# Shaping a helical minibinder against a bacterial AAA domain-containing protein

The surface this binder covers belongs to a bacterial AAA domain-containing protein. Aromatic side chains on its strands lie beside nonpolar residues on its helices, and charged groups border the patch. The binder, 70 residues long, lays two helices across it.

Target: MFKRQLKMDLPKHQSAFLWGARQTGKSSFLKSNYPKSIYYDLLDTHELARLSKAPYLLREEILAAPKEQIKKPIIIDEIQKIPELLNEIHWLIENSPAHFILCGSSARKLKTQSTNILGGRAWPFYFSL

Starting binder: SEEERLHREASEAEARFQRLLREREERRRRGGESEGERREIMRMVLAAAKRFLKLEFQHELVVERDEAQQ

Computed backbone of the complex, before any changes:
């Protein structure tokens, strides 16, 4: 299979919202294609609790990160678990060079057993300043 | 049912979010919008995204609760 046909092309300084059914391989796709990106995994209950209690920590951590590291998109996996984190994300997009891939899953969509990450069950929605 | 209502509401919120994203992109491509206009549409996009995410997660919790009761 050709990975390029499944690759999400993110233009410079553009963010994306990657949405799809649960178990579509979105996390594996992101880790494979963006291995050097800062990755916030909200399936990790420690991370979920930390950012739920203190969303401003996202802003502080990204502002403290090396500029080289934030040239890659910052990935937040399962963003639906903390919708209020979008306030901090919005601030960062407006006031810094940071850009994001916001990954989410849906119980409303049919689950697929495909190992193909974007094989018709995940939908990128791009946005930029 | 609660599940069916949340399914419908989340679907409607997703559609609104997608429409606003498309409108944001169209305005960006046209050019000529002021900084104030750009910030306003982005605020609307993010508010729609938050509503969509909230409903999506609420629906997910109901589905999980119903499955656990089986």
């Amino acid at each position: 299979m050709f990975k390029r046909q499944l690759k999400m092309d993110l233009p410079k300084h553009q963010s994306a919202f990657l949405w799809g059914a649960r178990q579509t391989g979105k996390s594996s796709f992101l880790k494979s294609n963006y291995p050097k990106s800062i990755y916030y995994d909200l399936l990790d209950t420690h991370e979920l609790a930390r950012l739920s209690k203190a969303p401003y920590l996202l802003r502080e951590e990204i502002l403290a990160a090396p500029k080289e590291q934030i040239k890659k998109p910052i990935i937040i996996d399962e963003i639906q678990k903390i919708p209020e984190l979008l306030n901090e994300i919005h601030w960062l997009i407006e006031n810094s060079p940071a850009h994001f891939i916001l990954c989410g899953s849906s119980a409303r969509k049919l689950k697929t057993q495909s190992t193909n990450i974007l094989g018709g069950r995940a939908w990128p929605f791009y946005f930029s300043l | 049912s609660e599940e069916e209502r949340l399914h419908r509401e989340a679907s409607e919120a997703e559609a609104r979010f997608q429409r606003l994203l498309r409108e944001r992109e169209e305005r960006r491509r046209r050019g000529g919008e002021s900084e104030g206009e750009r910030r306003e549409i982005m605020r609307m996009v993010l508010a729609a995204a938050k509503r969509f995410l909230k409903l999506e997660f609420q629906h997910e919790l109901v589905v999980e609760r119903d499955e656990a009761q089986q």

None of these binders has been made or assayed, and all structures and binding effects are predictions. Each trial modifies the incumbent, the best design so far, and is compared with it.

## 1. Leucine 53 to threonine

Changing binder leucine 53 to threonine is predicted to weaken binding greatly. From the second helix, Leu53 reaches into a mostly nonpolar pocket formed by target Phe17, Trp19, Ile79, Gln80, Pro83 and Leu86. Threonine is shorter and polar, so it probably fills this space poorly, although the variant cannot be placed reliably on the target.

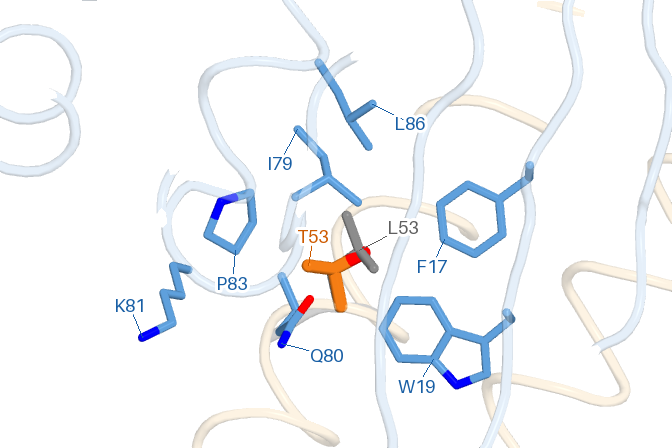
Leucine 53 (gray) to threonine (orange), overlaid on the incumbent's pose, with target residues including Trp19, Ile79 and Leu86 in blue. In every panel, a dashed line is a polar contact in that particular model; the discussion ignores those that don't recur across predictions.

## 2. Phenylalanine 52 to tyrosine

The substitution of phenylalanine 52 to tyrosine scores below the incumbent. Both rings rest against target Trp19, and tyrosine adds a hydrogen bond to it. Binder Glu56, however, loses its own hydrogen bond to Trp19, so the hydroxyl may merely displace an existing partner.

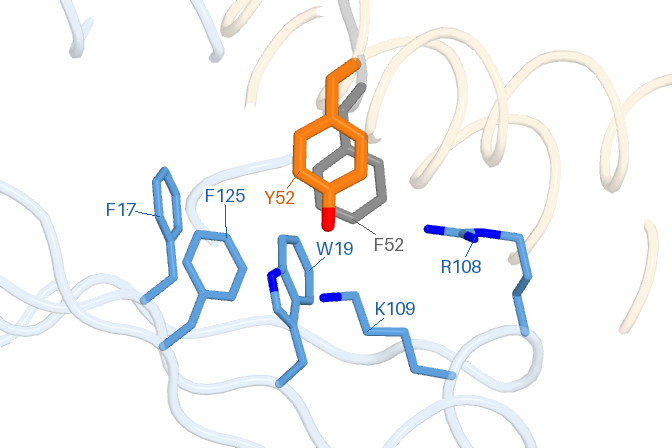
Phenylalanine 52 to tyrosine, near target Phe17 and Trp19.

## 3. Leucine 53 to alanine

Predicted affinity is far lower on changing leucine 53 to alanine. No trustworthy bound arrangement emerges. Alanine brings no polar group, which suggests that losing leucine's reach toward target Trp19, Ile79 and Leu86 is damaging in itself.

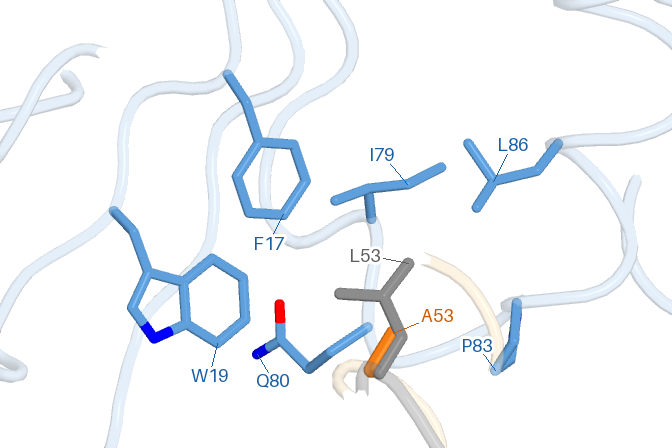
Leucine 53 to alanine, overlaid on the incumbent's pose among target Trp19, Ile79 and Leu86.

## 4. Lysine 54 to glutamate

Changing lysine 54 to glutamate is predicted to strengthen binding, and this variant becomes the incumbent. Either side chain lies against target Pro83, but glutamate gives up the salt bridge to target Glu84, so the local contacts do not explain the gain. Shifts elsewhere may contribute: binder Leu46 now meets target Phe127 and binder Lys50 meets Pro83, although hydrogen bonds to target Asn87 and Trp19 disappear.

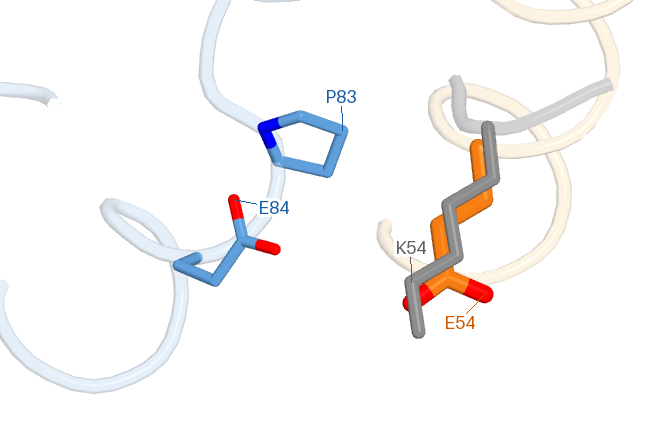
Lysine 54 to glutamate, beside target Pro83 and Glu84.

## 5. Histidine 7 to tyrosine, glutamate 54 to lysine

Together, histidine 7 to tyrosine and glutamate 54 to lysine score below the incumbent. On the first helix, Tyr7 keeps histidine's contact with target Arg108 and adds a hydrogen bond to target Thr112. Lys54 still touches target Pro83 but does not regain its salt bridge. Undoing the previous substitution plausibly accounts for the decline, though the tyrosine's effect is not isolated.

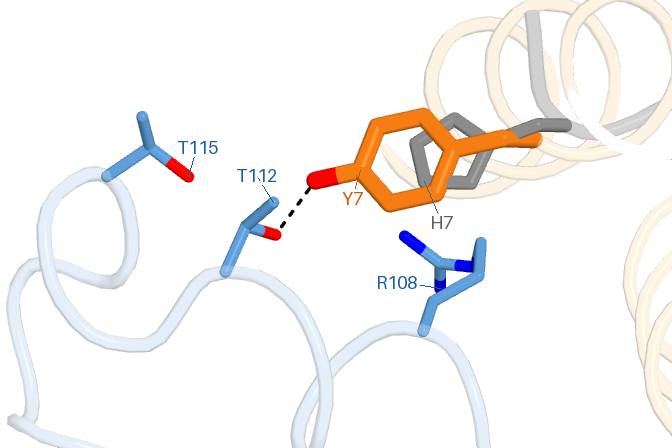
Histidine 7 to tyrosine, near target Arg108 and Thr112.

## 6. Glutamate 60 to lysine

Predicted affinity is lower after changing glutamate 60 to lysine. Glu60, late in the second helix, only grazes target Arg22, Gln80 and Lys81. Lysine forms a salt bridge with target Glu78, hydrogen bonds to Ser105 and touches Ala107. These additions may fail to repay the cost of bringing positive charge near Arg22 and Lys81.

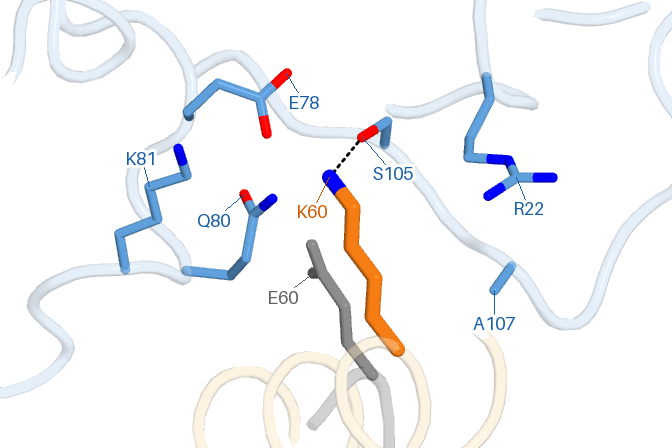
Glutamate 60 to lysine, with target Arg22, Glu78 and Ser105.

## 7. Phenylalanine 52 to methionine

Changing phenylalanine 52 to methionine leaves predicted affinity about the same, so Phe52 stays. The flexible methionine leans on target Phe17 instead of Trp19. One nonpolar contact apparently compensates for the other.

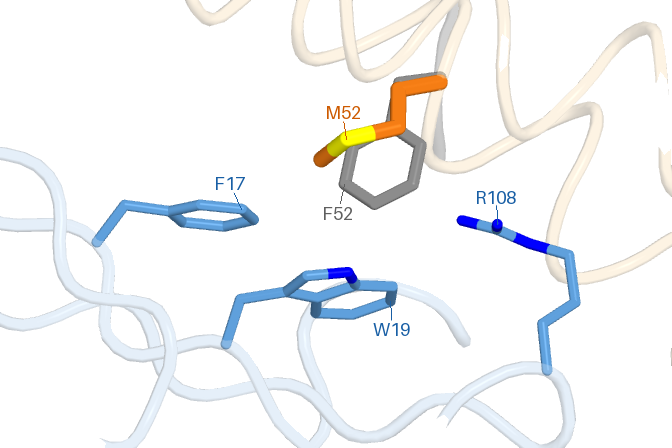
Phenylalanine 52 to methionine, beside target Phe17 and Trp19.

## 8. Glutamate 54 to arginine, glutamate 60 to aspartate

Combining glutamate 54 to arginine with glutamate 60 to aspartate is predicted to weaken binding. Arg54 gains a salt bridge to target Glu84, while Asp60 gains one to target Arg22 and a hydrogen bond to the backbone of Ala107. Elsewhere, binder Arg39 loses its pairing with target Glu94. Neither substitution can be blamed alone, but the result fits a preference for glutamate over a positive residue at position 54.

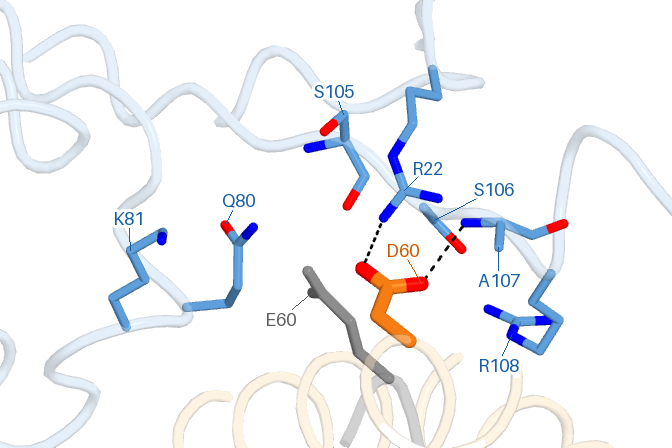
Glutamate 60 to aspartate, near target Arg22, Ser106 and Ala107.

## 9. Arginine 38 to proline

The change of arginine 38 to proline scores far below the incumbent. The arginine's salt bridge to target Glu94 vanishes, and proline makes no lasting contact in its place. Proline also lacks the backbone amide hydrogen that helices use, so it may distort the second helix as well.

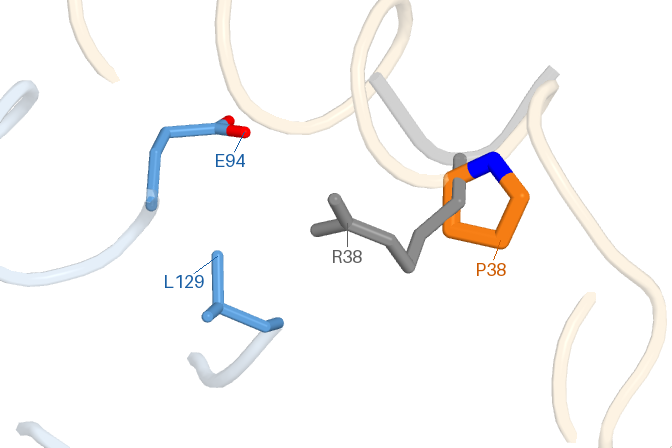
Arginine 38 to proline, with target Glu94 and Leu129.

## 10. Lysine 50 to methionine

Changing lysine 50 to methionine gives much lower predicted affinity. Lysine lies along target Pro83 and Leu86, whereas methionine touches Leu86 and Asn87, and the binder loses contacts with target Phe125, Phe127 and Ser128. Both side chains are long, so the missing positive charge near target Glu84 is one possible cause.

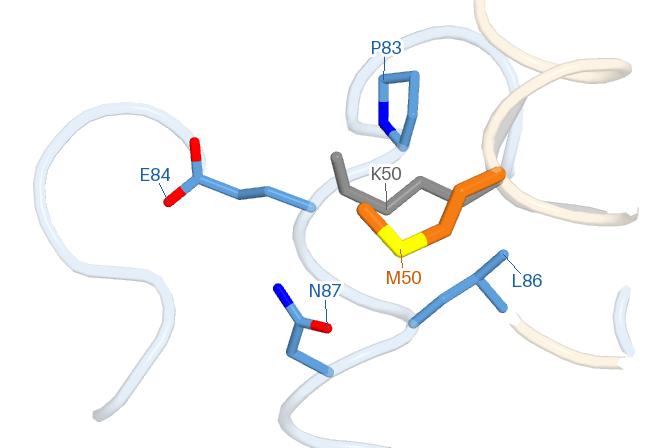
Lysine 50 to methionine, among target Pro83, Glu84, Leu86 and Asn87.

## 11. Methionine 42 to glutamate, leucine 53 to isoleucine

Methionine 42 to glutamate, paired with leucine 53 to isoleucine, is predicted to weaken binding sharply. In the incumbent, Met42 touches target Leu129 and Leu53 fills the pocket beside target Trp19. The variant has no dependable pose. A charge at a nonpolar contact, a different shape in the pocket, or both could be responsible.

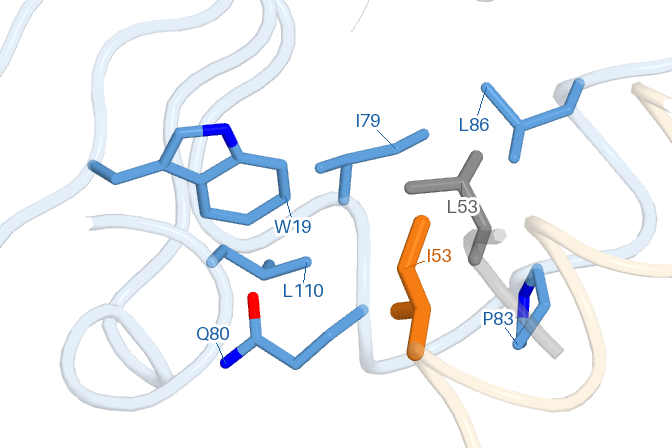
Leucine 53 to isoleucine, with target Trp19, Ile79 and Pro83.

## 12. Arginine 39 to asparagine, leucine 53 to isoleucine

A variant carrying arginine 39 to asparagine and leucine 53 to isoleucine scores far below the incumbent. Isoleucine still reaches the pocket, but Asn39 loses hold of target Glu94, as does neighboring binder Arg38. Those lost salt bridges may matter, and so may isoleucine's branching close to the backbone, which suits helices less well. Both isoleucine variants fare badly, though neither isolates that substitution.

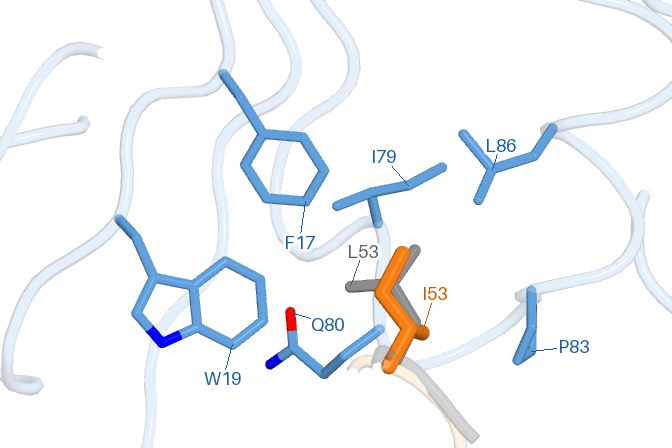
Leucine 53 to isoleucine, among target Phe17, Trp19 and Leu86.

## 13. Isoleucine 41 to methionine, alanine 49 to leucine

Predicted affinity is higher with isoleucine 41 to methionine and alanine 49 to leucine, and both join Glu54 in the new incumbent. Position 41 makes no persistent target contact before or after. Ala49 touches target Phe17, while the larger leucine spans Phe17 and Leu86. Fuller packing of this nonpolar patch is a likely explanation, but a contribution from Met41 cannot be excluded.

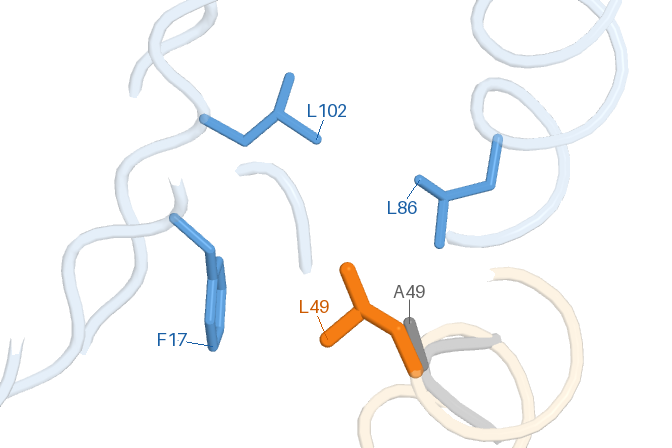
Alanine 49 to leucine, near target Phe17, Leu86 and Leu102.

## 14. Glutamate 3 to arginine, glutamine 18 to glutamate

Glutamate 3 to arginine and glutamine 18 to glutamate together score about level with the incumbent, and neither is kept. Position 3 does not engage the target in either form. Gln18 rests on target Phe127, whereas glutamate only brushes Phe125 and Phe127, suggesting that this contact can loosen at little cost.

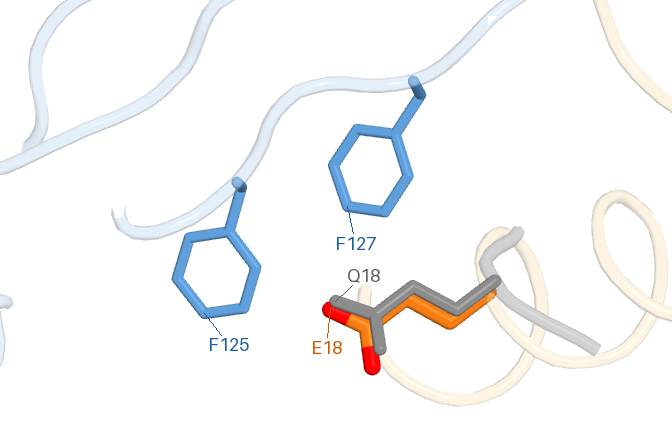
Glutamine 18 to glutamate, beside target Phe125 and Phe127.

## 15. Glutamine 18 to isoleucine, leucine 46 to isoleucine

Changing glutamine 18 to isoleucine and leucine 46 to isoleucine has little predicted effect on binding, and the incumbent stands. Ile18 preserves the contact with target Phe127. Ile46 keeps leucine's contact with target His90 and also reaches Leu86. Both sites seem to accommodate a branched nonpolar side chain.

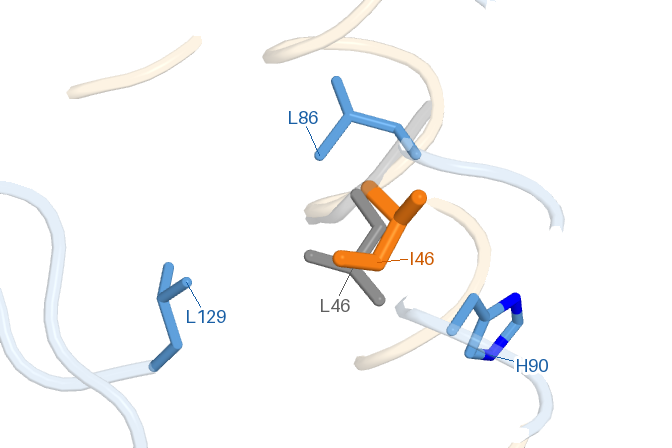
Leucine 46 to isoleucine, near target Leu86 and His90.

## 16. Arginine 24 to lysine, glutamate 25 to leucine

Predicted affinity is essentially unchanged by arginine 24 to lysine with glutamate 25 to leucine, so the pair is not carried forward. Lysine, like arginine, donates a hydrogen bond to the backbone of target Leu129. Position 25 only skims target Ser128 in either form, so the interface has little apparent reason to respond.

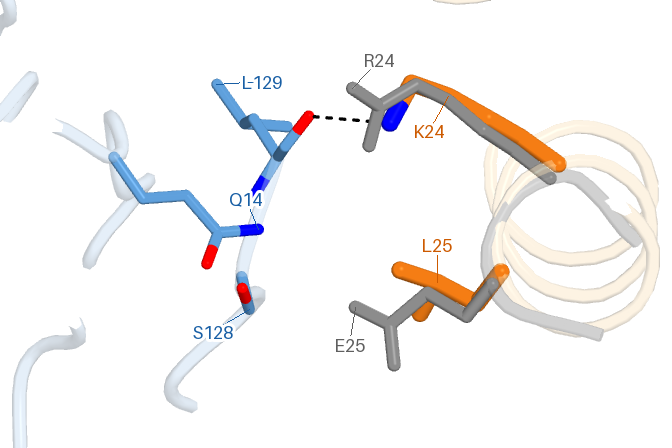
Arginine 24 to lysine and glutamate 25 to leucine, with target Gln14, Ser128 and Leu129.

## What this target wants from a binder

The best design overall comes from trial 13 and scores above the starting binder. It carries isoleucine 41 to methionine, alanine 49 to leucine and lysine 54 to glutamate.

Final binder: SEEERLHREASEAEARFQRLLREREERRRRGGESEGERREMMRMVLAALKRFLELEFQHELVVERDEAQQ

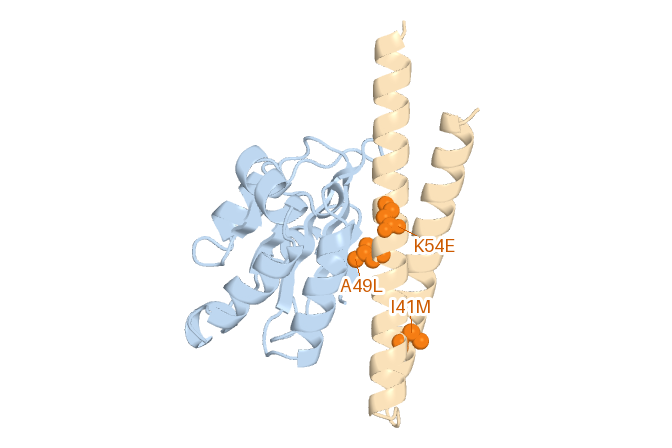
The final complex, with the target pale blue, the binder pale orange, and binder Met41, Leu49 and Glu54 as orange spheres.

The predictions favor a nonpolar core on the binder's second helix. Leu53 fills the pocket by target Trp19, Ile79 and Pro83, and Leu49, introduced alongside Met41, spans target Phe17 and Leu86. Position 52 accepts phenylalanine or methionine better than tyrosine.

Around that core, they favor lysine at position 50 and glutamate at 54 and 60, the last pairing with target Arg22 in the final model. They also favor keeping Arg38, and possibly Arg39, toward target Glu94. Binder Glu14 and Glu56 pair with target Arg108, though no trial varies them. Positions 3, 18, 24, 25 and 46 tolerate the paired substitutions tried.

The changes to avoid, by these predictions, are smaller residues and probably isoleucine at 53, proline at 38, methionine at 50, and positive charge at 54 or 60. An extra modelled hydrogen bond or salt bridge is a poor guide on this surface, since several variants gain one and still score below the incumbent.